User: The target is a Roadblock/LAMTOR2 domain-containing protein from Harpellales.

Target sequence: MIQFEEEIDRLMSKPGVLGIIILSRMGSVIHTTYSDDETEKKAKTVRRLIAVAEEVSKLEDDTNDTQFIRIKTKTYELLVCPSEEYVLVTYQSQEAKNKN

Starting nanobody, numbered sequentially along the chain: QVQLQESGGGLVQPGGSLRLSCAASGFTSKYYIVGWFRQAPGKEREFVAASISRGSATNYADSVKGRFTISTDNAKNTVYLQMNSLNSGDTAVYYCAAAPLQGGLSTPPSSYKYWGQGTQVTVSS

Modelled complex:
């Protein structure tokens, strides 16, 4: 039995996870841990990221697909994991830091 | 309407321990940021620790790392601050604060939308 709420709680319990968005394969938001406004901003950028990643993945062979995207920034990481039914989008910290 | 209620403050001797609680109600999402801040007389309100309401991500001020631990009770929508090895520099009014989940675990007080009334912690010998 698959329950988005239980799965999202499990993922949020992993070290460093800041937030989760679940997208359909068509790009619509199924679930989010963020506010509506923040989700709209994040989902828009992630949809564009996925589209470009697919272009890259299919450059040599159009039957290929993107399995995983990781973007590491100075303050956080973005993980994009497509599956058969949805796309899991995870924001996680490298390490939480105090402001100096 | 979002409400935050701190409890657990009091008098404690140097080297002692104290646990603060922050009960939250009124959020429409079960995922939000909760932070602890403190303000000593004559000083600015300073960041102590932050956590996600239902998650394991945490952030601590350098001055409390290793001595303070933030934790959550998902069933009660309550966030705790366990304070160990207390010293006179920890004497302050401690505030619980919260905001919708946005980016990381923010440290500026201006990033937090909702505030509790505060609870006094006094460390005296």
């Amino acid at each position: 039995m698959i329950q988005f709420e239980e799965e999202i709680d499990r993922l949020m319990s992993k070290p460093g996870v800041l937030g989760i968005i679940i997208l359909s394969r068509m790009g619509s938001v199924i679930h989010t841990t963020y506010s509506d406004d923040e989700t709209e901003k994040k989902a828009k950028t992630v949809r564009r990221l996925i589209a470009v990643a697919e272009e890259v993945s299919k450059l040599e062979d159009d039957t290929n697909d993107t399995q995983f995207i990781r973007i590491k920034t100075k303050t956080y990481e973005l993980l994009v994991c497509p599956s058969e039914e949805y796309v899991l989008v995870t924001y996680q910290s490298q390490e939480a830091k105090n402001k100096n | 309407q979002v409400q935050l209620q701190e409890s657990g403050g009091g008098l404690v001797q140097p080297g002692g321990s104290l646990r603060l609680s922050c009960a939250a109600s009124g959020f429409t999402s079960k995922y939000y940021i909760v932070g602890w801040f403190r303000q000593a007389p004559g000083k600015e309100r300073e960041f102590v620790a932050a956590s996600i309401s239902r998650g394991s991500a945490t952030n601590y001020a350098d001055s409390v790392k290793g001595r303070f631990t933030i934790s959550t009770d998902n069933a009660k929508n309550t966030v705790y601050l366990q304070m160990n090895s207390l010293n006179s520099g920890d004497t302050a009014v401690y505030y619980c604060a919260a905001a919708p989940l946005q980016g990381g675990l923010s440290t500026p007080p201006s990033s937090y939308k909702y505030w509790g009334q505060g609870t006094q912690v006094t460390v005296s010998s």

Reply: All structures and outcomes here, whether gains, losses or ties, are computed estimates rather than measurements.

User: What does Q102R do? The binder's Gln102, in CDR3, only grazes the target's Tyr34, Glu38 and Lys42.

Reply: The mutant ranks about level with the start and is not kept. Arg102 forms salt bridges with the target's Asp37 and Glu38 but also approaches its Lys41, so repulsion may offset the attraction.

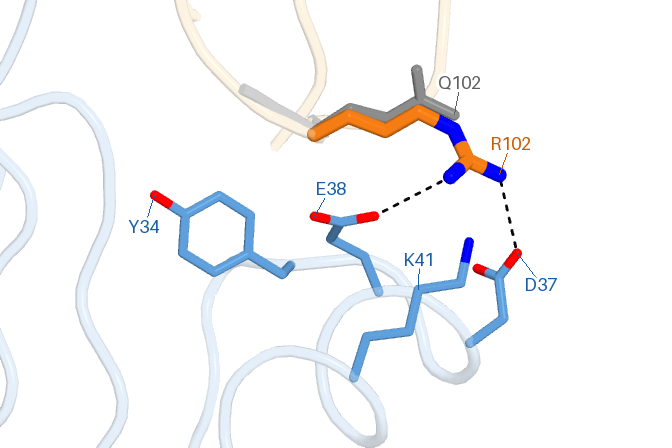
Q102R near target Tyr34, Asp37, Glu38 and Lys41, with the old side chain gray, the new one orange and target residues blue. Throughout, dashed lines are the polar contacts of just the one model drawn; a bond that most other predictions lack is treated as absent in the text.

User: And T58F? The binder's Thr58, in CDR2, has no lasting contact with the target.

Reply: The ranking hardly moves, so Thr58 stays. Phe58 makes no stable contact either. Nearby contacts shift, with binder Ser56 gaining a backbone hydrogen bond to target Gly16 and binder Arg54 losing its salt bridge, among other changes.

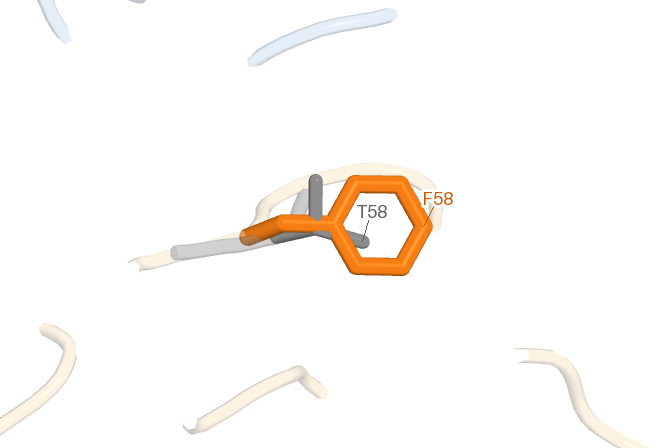
T58F, with no target residue close enough to draw.

User: What about L101N? In CDR3, Leu101 rests against the target's Thr33 and Tyr34.

Reply: It ranks higher and becomes the best design so far. Asn101 still touches Tyr34, hydrogen-bonds to the backbone of target Leu18 and Thr33, and pairs its own backbone with target Ser35. A small amide probably satisfies backbone groups that leucine's hydrocarbon cannot.

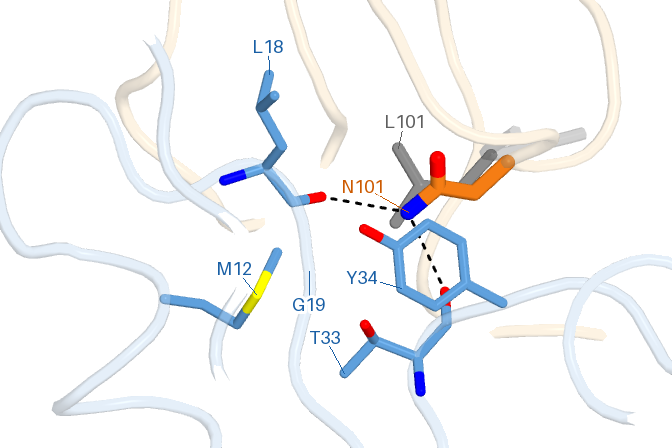
L101N beside target Met12, Leu18, Gly19, Thr33 and Tyr34.

User: Suppose N101Y follows, replacing the asparagine that bonds to the target's Leu18, Thr33 and Ser35.

Reply: That mutant ranks far lower, with no reliable binding arrangement predicted. The ring is probably too large for a site that accepts leucine and asparagine, so Asn101 remains.

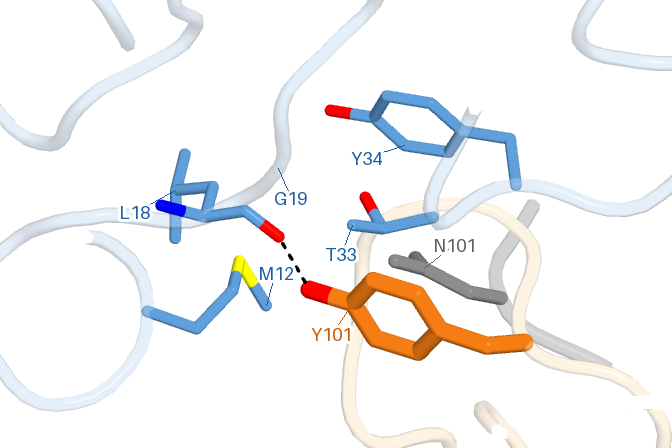
N101Y beside target Met12, Leu18, Gly19, Thr33 and Tyr34.

User: How does Y31I/A57V fare? Tyr31, in CDR1, hydrogen-bonds to target Asp9 and touches Met12 and Thr33, while Ala57, in CDR2, sits against target Gly16.

Reply: Much lower than the best design so far, and its placement is uncertain. Isoleucine lacks tyrosine's ring and hydroxyl, which could matter, but the mutations' effects cannot be separated here.

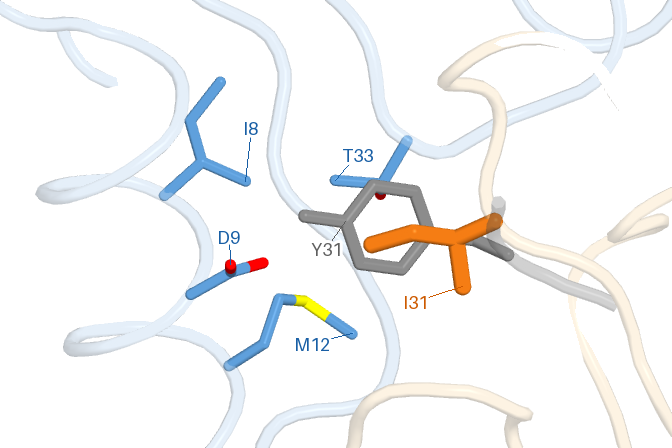
Y31I near target Ile8, Asp9, Met12 and Thr33.

User: What happens with K30R? Lys30, in CDR1, forms salt bridges with the target's Glu5 and Asp9.

Reply: This one ranks higher and is carried forward. Arg30 keeps those salt bridges and also lies against Glu5. Its broad, flat charged group likely covers this acidic face of the helix better.

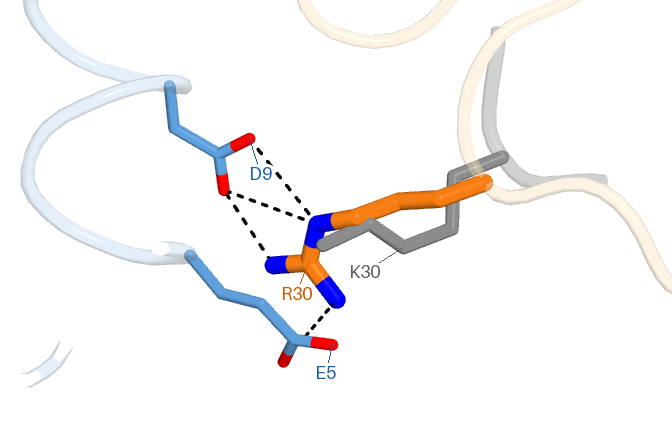
K30R facing target Glu5 and Asp9.

User: And Y31L? Tyr31 now nestles against the target's Ile8, Met12 and Thr33 and hydrogen-bonds to Asp9.

Reply: It falls far lower, without a dependable predicted complex. Being hydrophobic is evidently not enough: the site seems to need tyrosine's flat ring, its hydroxyl or both.

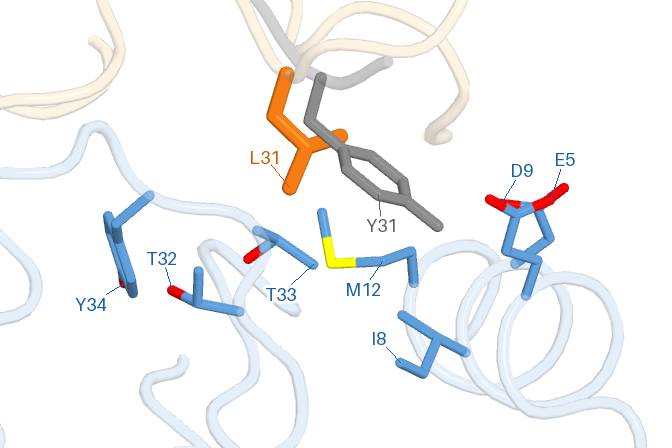
Y31L laid onto the earlier design's pose, near target Ile8, Asp9, Met12 and Thr33.

User: What of Y31K/G103W? It replaces that same tyrosine, plus a CDR3 glycine that skims the target's Leu18, Tyr34, Glu38 and Lys42.

Reply: The pair ranks far lower and has no clear docking position. Lysine could in principle pair with target Asp9, but would replace the ring's packing poorly. Tryptophan may also crowd the interface, so neither can be singled out.

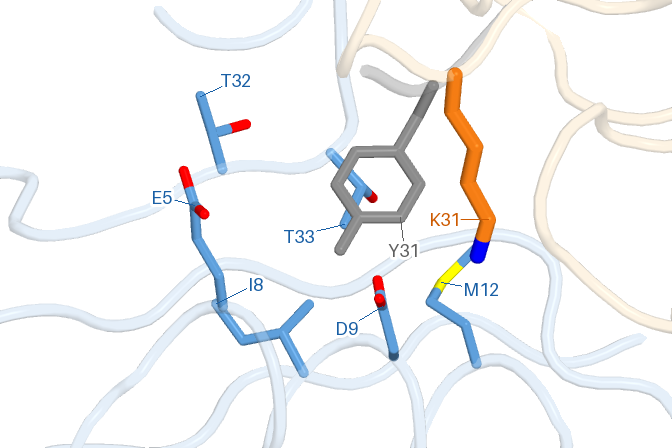
Y31K laid onto the earlier design's pose, near target Ile8, Asp9, Met12 and Thr33.

User: How about A57I, where the binder's alanine touches target Gly16?

Reply: It is roughly a tie, and Ala57 stays. Ile57 reaches target Leu18 as well as Gly16, but the binder's Asn101 and Leu105 lose their contacts with Leu18. That trade may explain the lack of change.

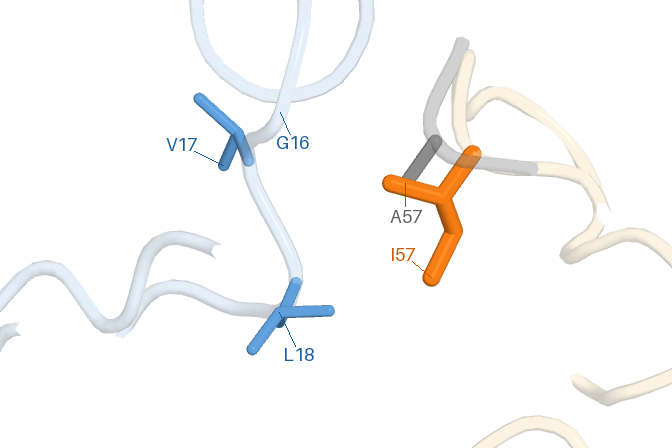
A57I beside target Gly16, Val17 and Leu18.

User: What does N101Y do with Arg30 present? Asn101 still bonds to the backbone of target Leu18, Thr33 and Ser35.

Reply: Again it ranks far lower, and the complex cannot be placed with confidence. Arg30 does not make up for what is probably a poor fit against the target's backbone.

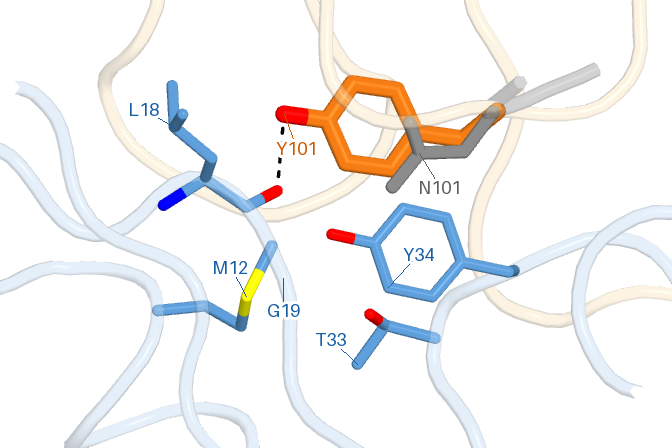
N101Y near target Met12, Leu18, Gly19, Thr33 and Tyr34.

User: And I52A? Ile52, in CDR2, lies against the target's Met12 and Leu18.

Reply: The ranking drops much lower, and no trustworthy arrangement emerges. Alanine probably leaves a gap where isoleucine covers this hydrophobic patch.

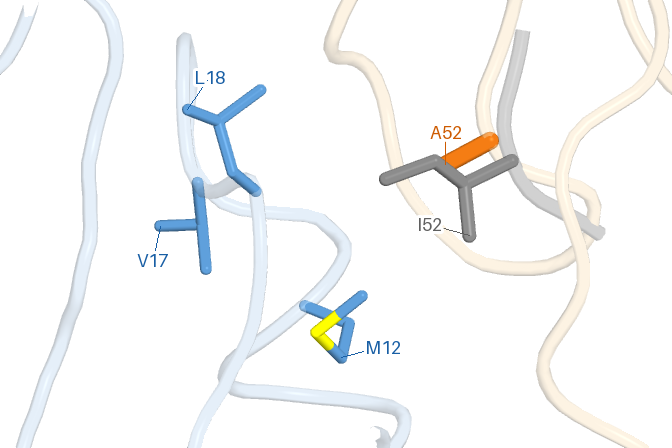
I52A near target Met12, Val17 and Leu18.

User: What about A57W/Q102R? Ala57 touches target Gly16, and Gln102 brushes target Tyr34, Ser35 and Glu38.

Reply: Together they rank higher, and both are kept. Trp57 leans on target Leu18, while Arg102 only grazes Ser35 and Glu38. Binder Asn101 gains a hydrogen bond to Ser35, though it and binder Leu105 let go of Leu18, and binder Ser56 loses its bond to target Ser13. Q102R alone was neutral earlier, which hints at the tryptophan covering Leu18, but A57W is not tested alone.

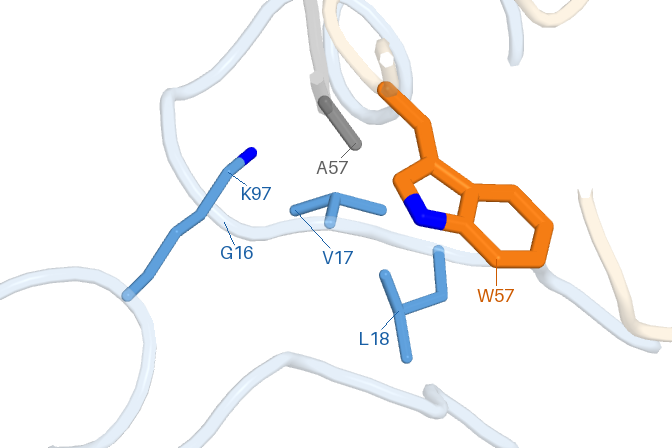
A57W near target Gly16, Val17, Leu18 and Lys97.

User: How does G55E do? Gly55, in CDR2, lightly touches the target's Met12 and Ser13.

Reply: It ranks far lower, with no convincing predicted complex. The loop may need glycine's flexibility or small size to lie close to the end of the target's helix.

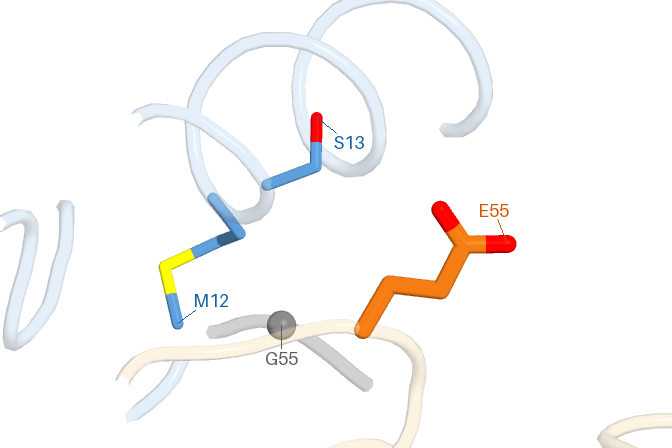
G55E beside target Met12 and Ser13.

User: And G104T? Gly104, in CDR3, makes no consistent contact with the target.

Reply: The mutant ranks higher and is the new best design so far. Thr104 has no lasting contact either, so the contacts do not explain the gain. It might steady the loop.

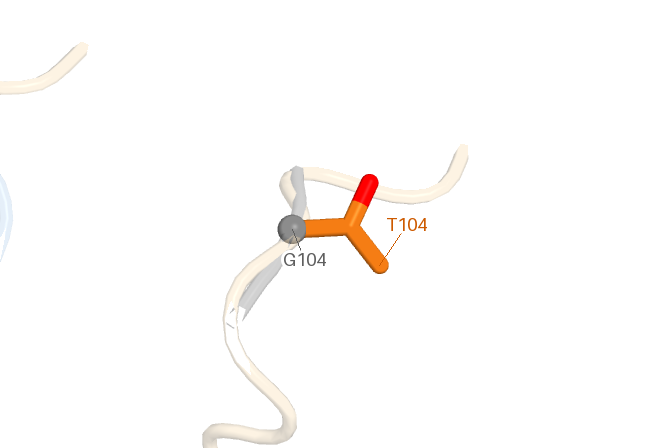
G104T, with no target residue near enough to show.

User: What comes of I52Y/R54F? In CDR2, Ile52 touches target Met12, and Arg54 forms a salt bridge with target Asp9.

Reply: A far lower ranking, and an uncertain placement. Tyrosine may overfill the space by Met12, and phenylalanine cannot pair with an acid. Either or both could be responsible.

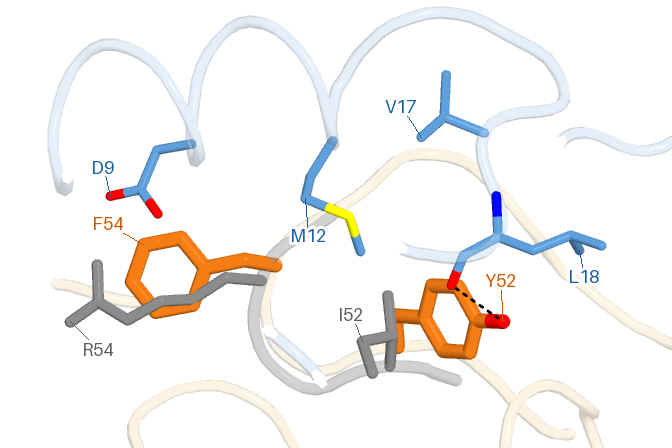
I52Y/R54F near target Asp9, Met12, Val17 and Leu18.

User: What about G55P, at the glycine that skims target Met12 and Ser13?

Reply: It lands much lower. Pro55 holds no contact, and neighboring Ser56 trades its backbone hydrogen bond with target Met12 for a bond to the backbone of target Val17. As with glutamate, the loop probably loses a shape that glycine allows.

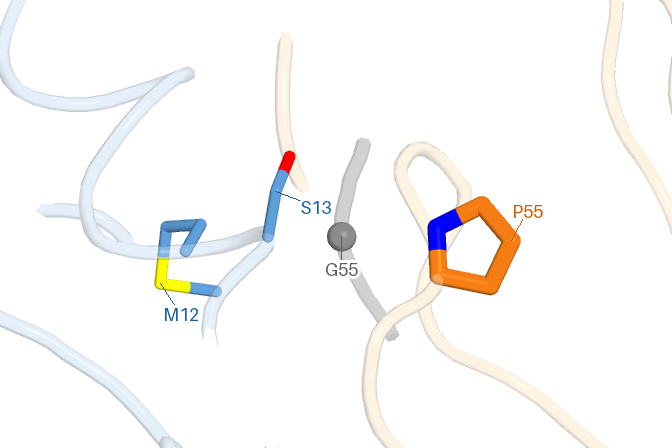
G55P beside target Met12 and Ser13.

User: And R54A, at the arginine paired with target Asp9?

Reply: This ranks far lower. Ala54 merely brushes target Met12, the salt bridge is gone, and binder Arg30 no longer rests against target Glu5. The charge pair appears to help anchor the binder on the helix.

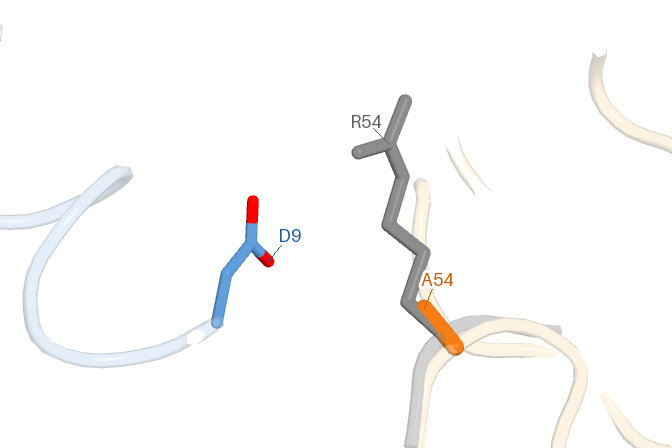
R54A facing target Asp9.

User: How does G103H fare? The binder's Gly103 makes only faint contact with target Tyr34 and Glu38.

Reply: It ranks much lower. His103 presses against the target's Lys42, Tyr76 and Tyr91, but binder Asn101 loses a hydrogen bond to target Ser35. The added bulk likely shifts CDR3, costing more than the new contacts return.

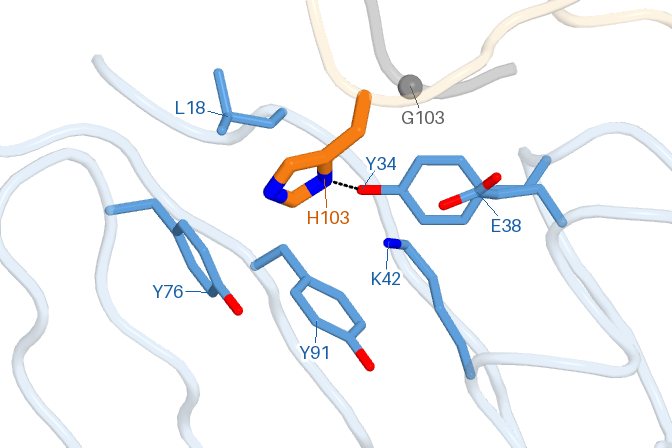
G103H among target Leu18, Tyr34, Glu38, Lys42, Tyr76 and Tyr91.

User: Which design is best overall?

Reply: The one carrying K30R/A57W/L101N/Q102R/G104T. It ranks far higher than the start, and its interface is predicted with confidence.

Final sequence: QVQLQESGGGLVQPGGSLRLSCAASGFTSRYYIVGWFRQAPGKEREFVAASISRGSWTNYADSVKGRFTISTDNAKNTVYLQMNSLNSGDTAVYYCAAAPNRGTLSTPPSSYKYWGQGTQVTVSS

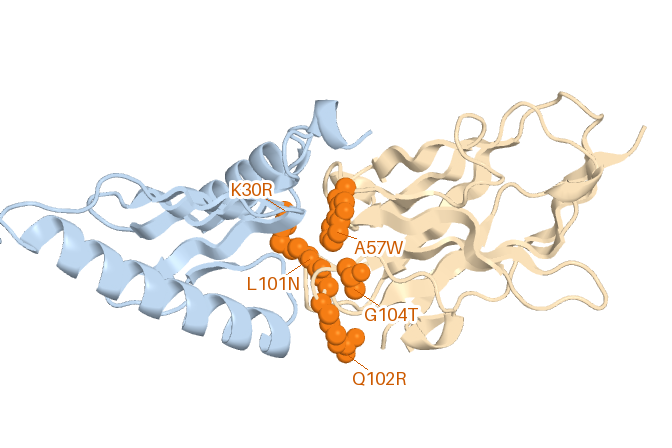
The whole final complex, with the target pale blue, the binder pale orange and side chains that differ from the start as orange spheres.

User: So what does this target want from a binder?

Reply: The predictions favor positive charge against the target's Glu5 and Asp9, supplied by the binder's Arg30 and Arg54. Around target Met12, they favor binder Tyr31, which combines a ring with a hydrogen bond to Asp9, and the hydrophobic Ile52. Binder Gly55 seems to let Ser56 bond to the backbone of target Met12 and Lys14.

At binder position 101, they favor a small amide that hydrogen-bonds along target Thr33 to Ser35. Trp57 covers target Leu18, though its benefit appears only alongside Arg102, and Thr104 helps without a direct contact.

In the binder, they argue against replacing Tyr31 or Gly55, trimming Ile52 or Arg54 to alanine, and putting bulky rings at 101 or 103. Extra contacts bring little predicted benefit when they displace those already holding the interface.